# Design review: a nanobody against a Brevundimonas XRE-family regulator

The starting design is a 114-residue nanobody against a Brevundimonas transcriptional regulator with an XRE-family helix-turn-helix domain.

Target sequence: MSDEPTASDLLKAAIGERLMIWRLALRMSRESVARKADVSVDYVYRLEQGWEDPTVTTLHALALALETNLHELLEVSGEELGLAADNAAKMRPV

Starting nanobody: QVQLVESGGGLVQAEGSLRLSCLVSGDVSSLNLVGWYRQAPGKQREFVARIIVDDYIEYADSVRGRFTISKDNSKKTLYLQMGSLQPEDTAVYYCRLRQRGSYWGQGTQVTVSS

Modelled complex:
Amino acid sequence: MSDEPTASDLLKAAIGERLMIWRLALRMSRESVARKADVSVDYVYRLEQGWEDPTVTTLHALALALETNLHELLEVSGEELGLAADNAAKMRPV
Amino acid sequence: QVQLVESGGGLVQAEGSLRLSCLVSGDVSSLNLVGWYRQAPGKQREFVARIIVDDYIEYADSVRGRFTISKDNSKKTLYLQMGSLQPEDTAVYYCRLRQRGSYWGQGTQVTVSS
Repeated sequence: MSDEPTASDLLKAAIGERLMIWRLALRMSRESVARKADVSVDYVYRLEQGWEDPTVTTLHALALALETNLHELLEVSGEELGLAADNAAKMRPV
Repeated sequence: QVQLVESGGGLVQAEGSLRLSCLVSGDVSSLNLVGWYRQAPGKQREFVARIIVDDYIEYADSVRGRFTISKDNSKKTLYLQMGSLQPEDTAVYYCRLRQRGSYWGQGTQVTVSS
């Protein structure tokens, strides 16, 4: 129990991975994203590792820096969040 | 200038299969942030599948397990293999590329009859 990730941990990891893959798809450095979003490079790095819980306004600034919007940036499935392999399969397929 | 042309649509019976292609022409370095969307009559355009980069692929829940997106960088072509088709998959299917803006194809009609 104590060594299993929480739902919050899984969400932050999913968002961080999505930020990273979206940035890489655009061939942008962390430095470029940080400058455009008015955050530190270290903050971008920590976000990508899932170590930060960003505010909605920070996520919006990151979406704009990545030339996208919050809807596209945050479009993650329940399976990507890791909550769902057991629980969502029981609730979902009706 | 970048241009996208879809092909492969048509009429198919339920449980059938179709393969859509999207040829990307123009000055495009790689097929990242490429995907398929669809629009049924009277509904808003919805996401179907996309390749963000490399093997990071996303599917809408309604098509997961039935559709497969792939690409061939050397041919600058995006594919959508559609299996187990149902009438609710009937729509105009569009390909999209997001690199310094958003480019859409003209669409290809897919009609699934019962």

All structures and binding changes here are computed, not measured in the lab. Numbering is sequential along each chain, with no antibody scheme.

The binder's Leu33 in CDR1 and Ile52, Val53 and Tyr56 in CDR2 cover a hydrophobic helical patch: target Ile21, Trp22, Ala25 and Leu26. Salt bridges flank it, including those from CDR3's Arg96 and Arg98 to target Glu72.

## Valine 53 to glycine, aspartate 55 to isoleucine, tyrosine 56 to arginine

Val53 rests on target Ala25 and Tyr56 on target Ile21, while Asp55 has no stable partner. When these swaps are introduced, the predicted complex is about as tight as before, and the starting design remains the current lead.

The pose shifts, and Arg56 pairs with target Glu17 but lies near the positive Arg18. That repulsion and reduced packing at position 53 may offset the gain.

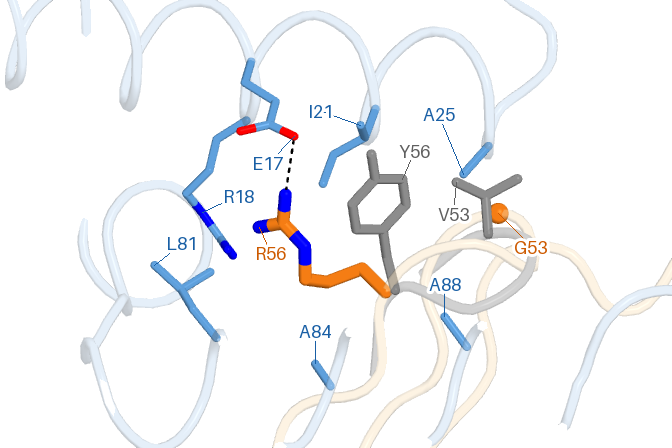
Tyrosine 56 to arginine and valine 53 to glycine near target Glu17, Ile21 and Ala25, with the old binder overlaid on the new pose (old side chains gray, new orange, target blue). The close-ups each come from a single predicted structure, whose polar contacts are dashed; the text follows the consensus of the predictions, so the two can differ.

## Isoleucine 52 to leucine

Consider this CDR2 swap, where Ile52 lies against target Ile21 and Trp22. Predicted affinity is lowered relative to the current lead. No reliable pose emerges, so contacts cannot explain the loss.

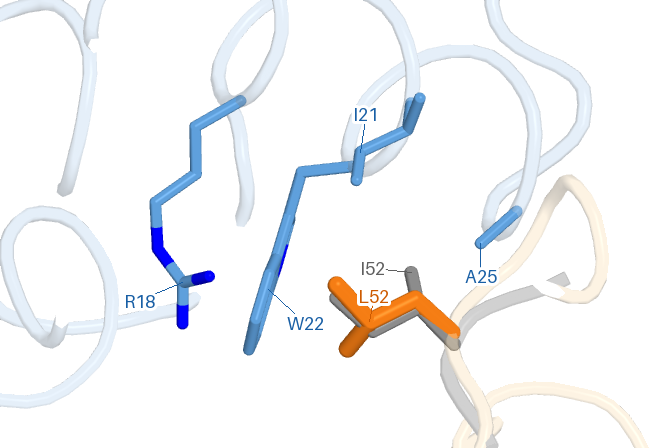
Isoleucine 52 to leucine, overlaid on the earlier pose beside target Ile21 and Trp22.

## Valine 53 to glycine, tyrosine 56 to arginine, arginine 100 to glycine

Val53 and Tyr56 touch target Ala25 and Ile21, and CDR3's Arg100 makes no lasting contact. This mutant's predicted grip tightens, and it becomes the current lead.

Arg56 bridges to target Glu17, and the binder's Gly101 backbone bonds to target Glu67. Both contacts also appear in the first mutant, so the difference probably involves removing Arg100 or retaining Asp55.

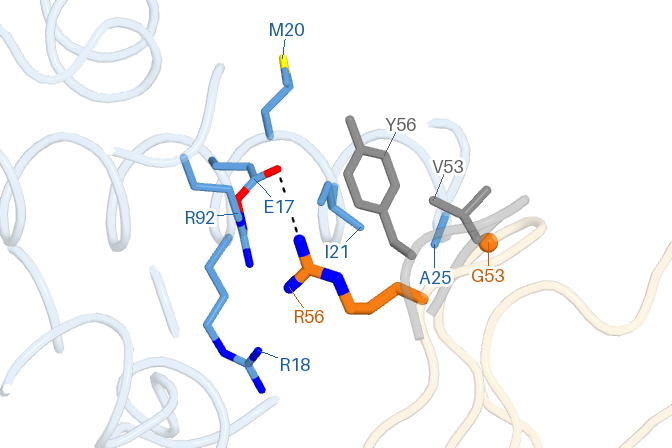
Tyrosine 56 to arginine and valine 53 to glycine near target Glu17, Ile21 and Ala25.

## Serine 30 to aspartate, leucine 33 to isoleucine, aspartate 55 to isoleucine, glutamine 99 to glycine

In CDR1, Ser30 hydrogen-bonds to target Arg27, and Leu33 meets target Trp22 and Leu26. Asp55 and Gln99 lack steady partners. With these swaps, the modelled complex is tighter, and all four carry forward.

Asp30 forms a salt bridge with target Arg27, Ile33 adds target Ala25, and Ile55 covers target Ile21 and Leu24. Broader hydrophobic coverage plausibly helps, though no swap is isolated.

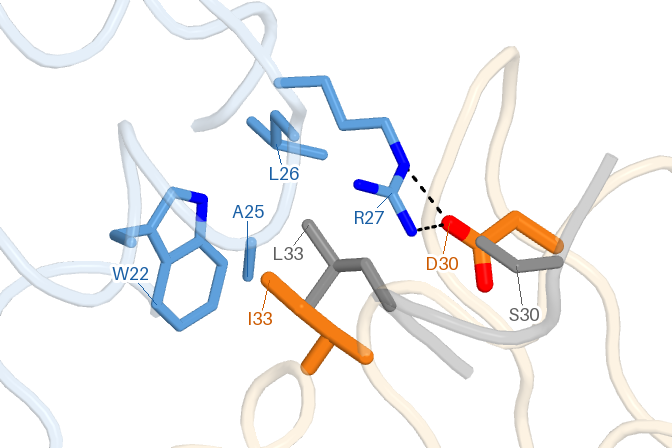
Leucine 33 to isoleucine and serine 30 to aspartate near target Trp22, Ala25 and Arg27.

## Arginine 56 to tyrosine

Consider reverting Arg56, which pairs with target Glu17 and leans on Ile21. Predicted affinity falls, so arginine stays.

Tyrosine still touches target Ile21, but the pose shifts and the binder's Ile55 loses its packing. The salt bridge probably helps hold CDR2 in place.

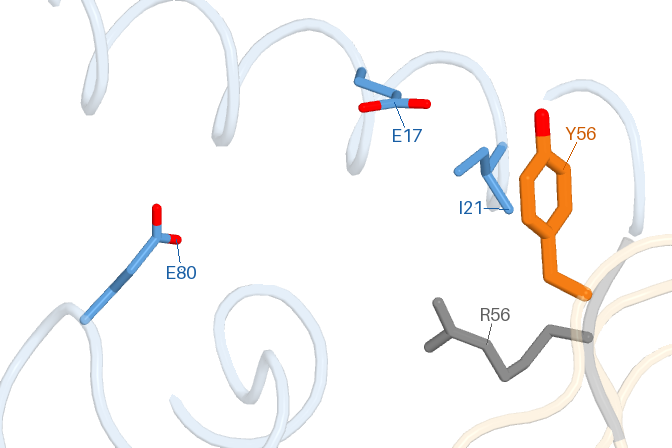
Arginine 56 to tyrosine near target Glu17 and Ile21.

## Arginine 98 to tyrosine

CDR3's Arg98 bonds to the target's Glu67 backbone and pairs with its Glu72. The tyrosine mutant's computed grip loosens.

The ring lies against target Trp22 and Glu72, apparently fitting too poorly to repay the lost polar contacts.

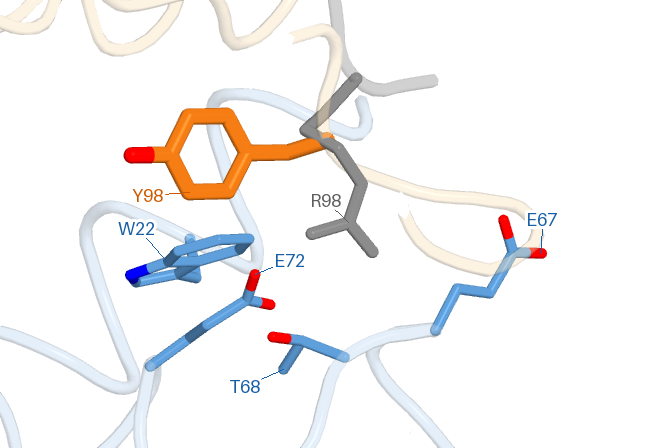
Arginine 98 to tyrosine near target Trp22, Glu67 and Glu72.

## Aspartate 30 to histidine, isoleucine 33 to tyrosine, arginine 56 to proline

Asp30 and Arg56 bridge to target Arg27 and Glu17, and Ile33 sits on the hydrophobic patch. When these swaps are made, the predicted complex is far weaker.

There is no dependable pose to inspect. Lost charge pairs, crowding by tyrosine and backbone strain from proline are all possible causes.

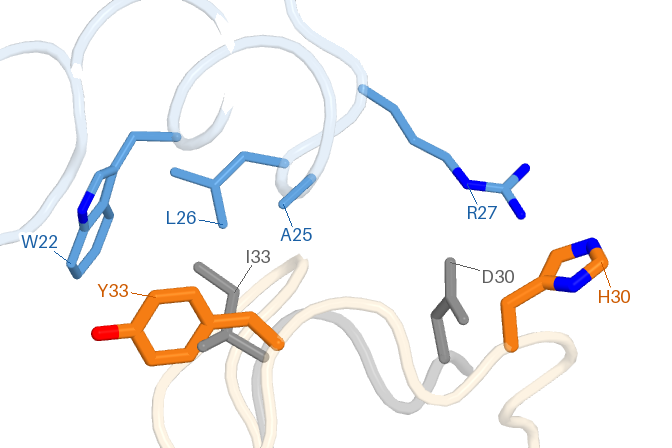
Isoleucine 33 to tyrosine and aspartate 30 to histidine near target Trp22, Leu26 and Arg27.

## Aspartate 30 to asparagine, isoleucine 33 to leucine, glycine 53 to isoleucine

Consider these swaps where Asp30 pairs with target Arg27, Ile33 spans target Trp22, Ala25 and Leu26, and Gly53 grazes that alanine. Expected affinity drops below the current lead's.

Asn30 loses the salt bridge and Leu33 loses target Ala25. Ile53 reaches target Leu24 and Ala25 as Ile55 leaves Leu24, so its bulk may merely displace its neighbours.

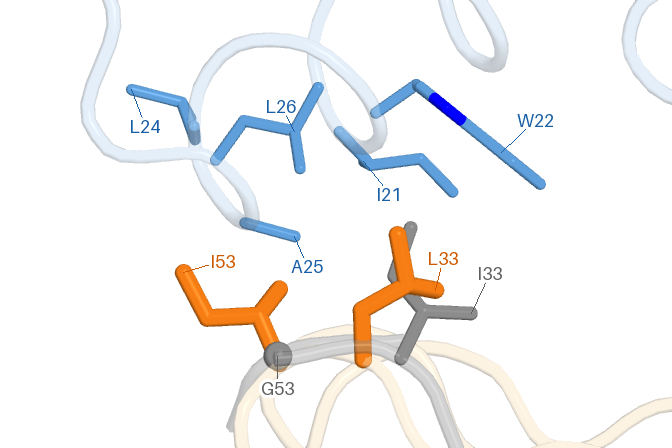
Isoleucine 33 to leucine and glycine 53 to isoleucine near target Trp22, Leu24 and Ala25.

## Isoleucine 52 to leucine

In the current lead, Ile52 rests only on target Ile21. The leucine mutant's predicted grip tightens, and the swap is kept.

Leu52 also reaches target Trp22, while the binder's Arg50 gains a bridge to target Glu72 and its Gly99 a backbone bond to target Glu67. The same swap fares worse in the starting design, so its value seems to depend on the surrounding loops.

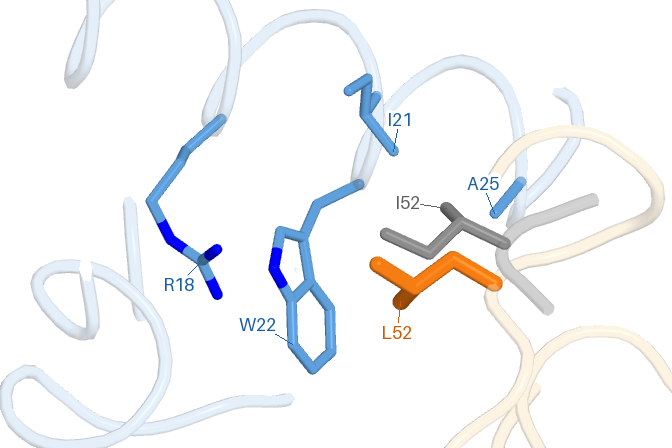
Isoleucine 52 to leucine near target Ile21 and Trp22.

## Aspartate 30 to threonine, arginine 56 to lysine, glycine 101 to aspartate

Asp30 and Arg56 pair with target Arg27 and Glu17, while Gly101 brushes target Glu67. With these swaps in place, the modelled complex is weaker.

Both salt bridges disappear, as do hydrogen bonds from the binder's Asn32 and Gly99. Lysine seems a poor stand-in for arginine, and Asp101 may repel target Glu67.

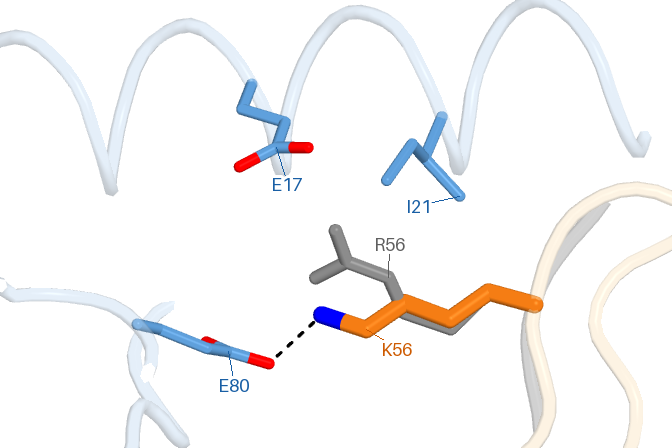
Arginine 56 to lysine near target Glu17 and Ile21.

## Aspartate 30 to serine, leucine 52 to isoleucine, arginine 98 to isoleucine

Consider two reversions alongside a CDR3 swap. Asp30 pairs with target Arg27, Leu52 touches target Ile21 and Trp22, and Arg98 engages target Trp22, Thr68 and Glu72. Predicted affinity rises, making this mutant the current lead.

Ile98 nestles against target Trp22 and Glu67, Ile52 keeps leucine's partners, and Arg96 gains packing against target Glu72. A compact hydrophobic group at 98 may outweigh two lost salt bridges, but the swaps share the credit.

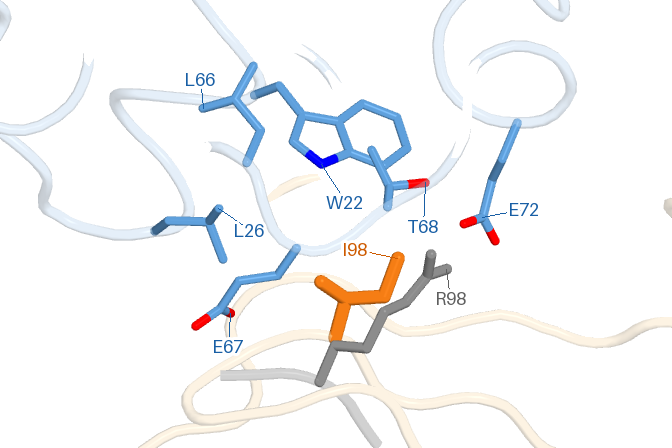
Arginine 98 to isoleucine near target Trp22, Glu67 and Glu72.

## Isoleucine 55 to methionine, arginine 56 to lysine, glycine 101 to alanine

Ile55 covers target Ile21 and Leu24, Arg56 pairs with target Glu17, and Gly101 skims target Glu67. This mutant's computed grip loosens.

Met55 adds target Ala25, but Lys56 turns to target Glu80 and Gly99 loses its backbone bond. The extra packing apparently cannot make up for the altered polar contacts.

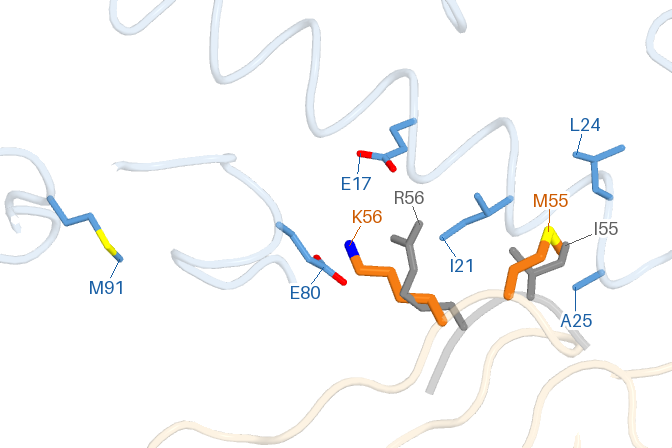
Arginine 56 to lysine and isoleucine 55 to methionine near target Glu17, Leu24 and Glu80.

## Glycine 99 to arginine

The Gly99 backbone in CDR3 bonds to target Glu67. When arginine is introduced, the predicted complex is far weaker.

Despite its opposite charge, Arg99 hardly meets that glutamate, and both the backbone bond and Ile98's packing there vanish. Glycine probably permits a loop shape that a side chain disrupts.

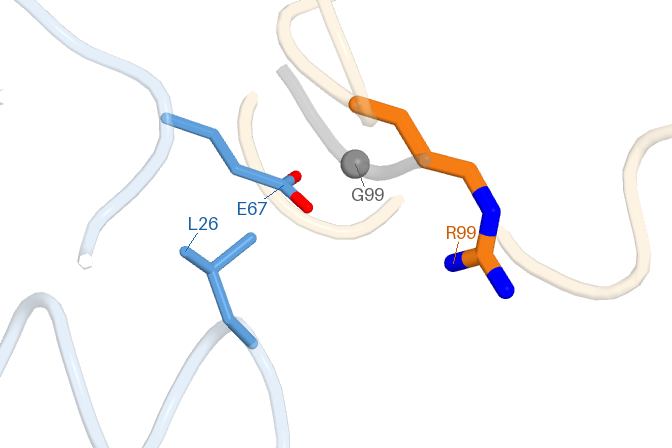
Glycine 99 to arginine near target Leu26 and Glu67.

## Asparagine 32 to leucine, arginine 50 to lysine, isoleucine 98 to tryptophan

Consider one swap in each CDR. Asn32 bonds to the target's Ala25 backbone, Arg50 meets target Trp22 and Glu75, and Ile98 touches target Trp22 and Glu67. Predicted affinity falls steeply.

Trp98 adds hydrogen bonds to target Thr68 and Glu72, but Leu32 loses the backbone bond, and binder positions 50 and 52 come off target Trp22. The large ring may disturb packing around that residue.

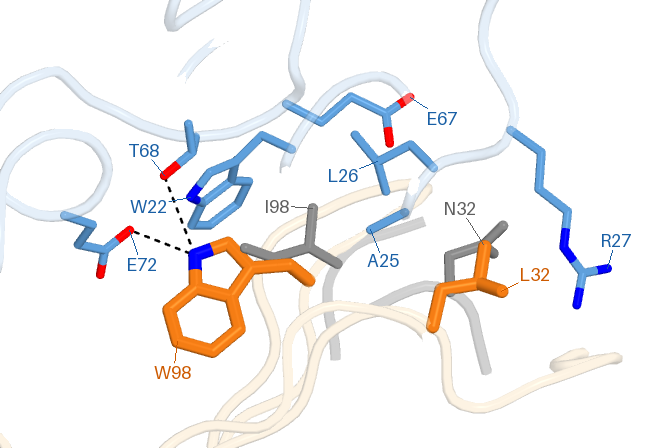
Isoleucine 98 to tryptophan and asparagine 32 to leucine near target Trp22, Ala25 and Glu72.

## Arginine 56 to lysine, glycine 99 to serine, glycine 101 to proline

Arg56 pairs with target Glu17, while Gly99 bonds to target Glu67 and Gly101 grazes it. The mutant's modelled grip loosens greatly.

Lys56 again turns to target Glu80, and binder residues 98 to 100 all release target Glu67. Serine and proline probably restrict the bend CDR3 needs.

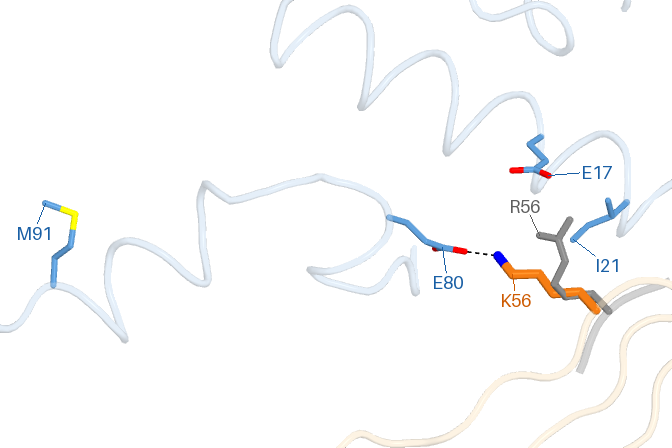
Arginine 56 to lysine near target Glu17, Ile21 and Glu80.

## Isoleucine 55 to aspartate, isoleucine 98 to arginine, glycine 100 to serine, serine 102 to aspartate

Ile55 lies on target Ile21 and Leu24. Ile98, the Gly100 backbone and, faintly, Ser102 meet target Glu67. With these swaps, the predicted complex is much weaker.

Arg98 regains target Glu72, but the other new residues find no stable partner. Lost hydrophobic coverage and CDR3 backbone bonds probably both contribute.

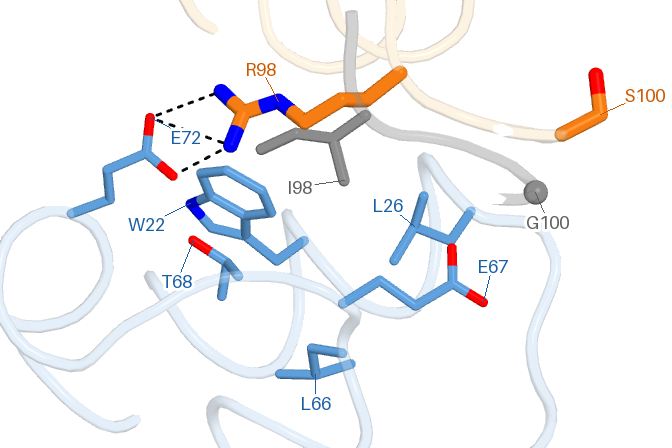
Isoleucine 98 to arginine and glycine 100 to serine near target Trp22, Glu67 and Glu72.

## The final design and what this target wants

The best design is the mutant that introduces Ile98, and it is predicted to bind far better than the start. It carries Ile33, Gly53, Ile55, Arg56, Ile98, Gly99 and Gly100 in place of the original residues.

Final sequence: QVQLVESGGGLVQAEGSLRLSCLVSGDVSSLNIVGWYRQAPGKQREFVARIIGDIRIEYADSVRGRFTISKDNSKKTLYLQMGSLQPEDTAVYYCRLIGGGSYWGQGTQVTVSS

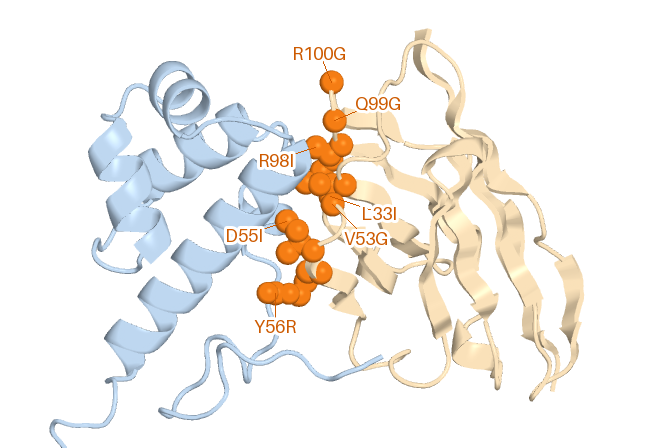
The final complex, with the target pale blue, the binder pale orange and changed side chains as orange spheres.

The predictions favor aliphatic side chains at binder positions 33, 52, 55 and 98, covering the target helix from Ile21 to Leu26. Around that core they favor Arg56 facing target Glu17, and glycines at 99 and 100 whose backbones reach target Glu67. The binder also retains Asn32 against the target's Ala25 backbone, and salt bridges from Arg50, Glu58 and Arg96 to target Glu75, Arg18 and Glu72, respectively. A bridge to target Arg27 appears dispensable.

The predictions disfavor tyrosine at 56 or 98 and arginine at 99. Lysine at 56, large rings at 33 or 98 and other replacements of the CDR3 glycines also look unwise, though that evidence comes mostly from combined swaps.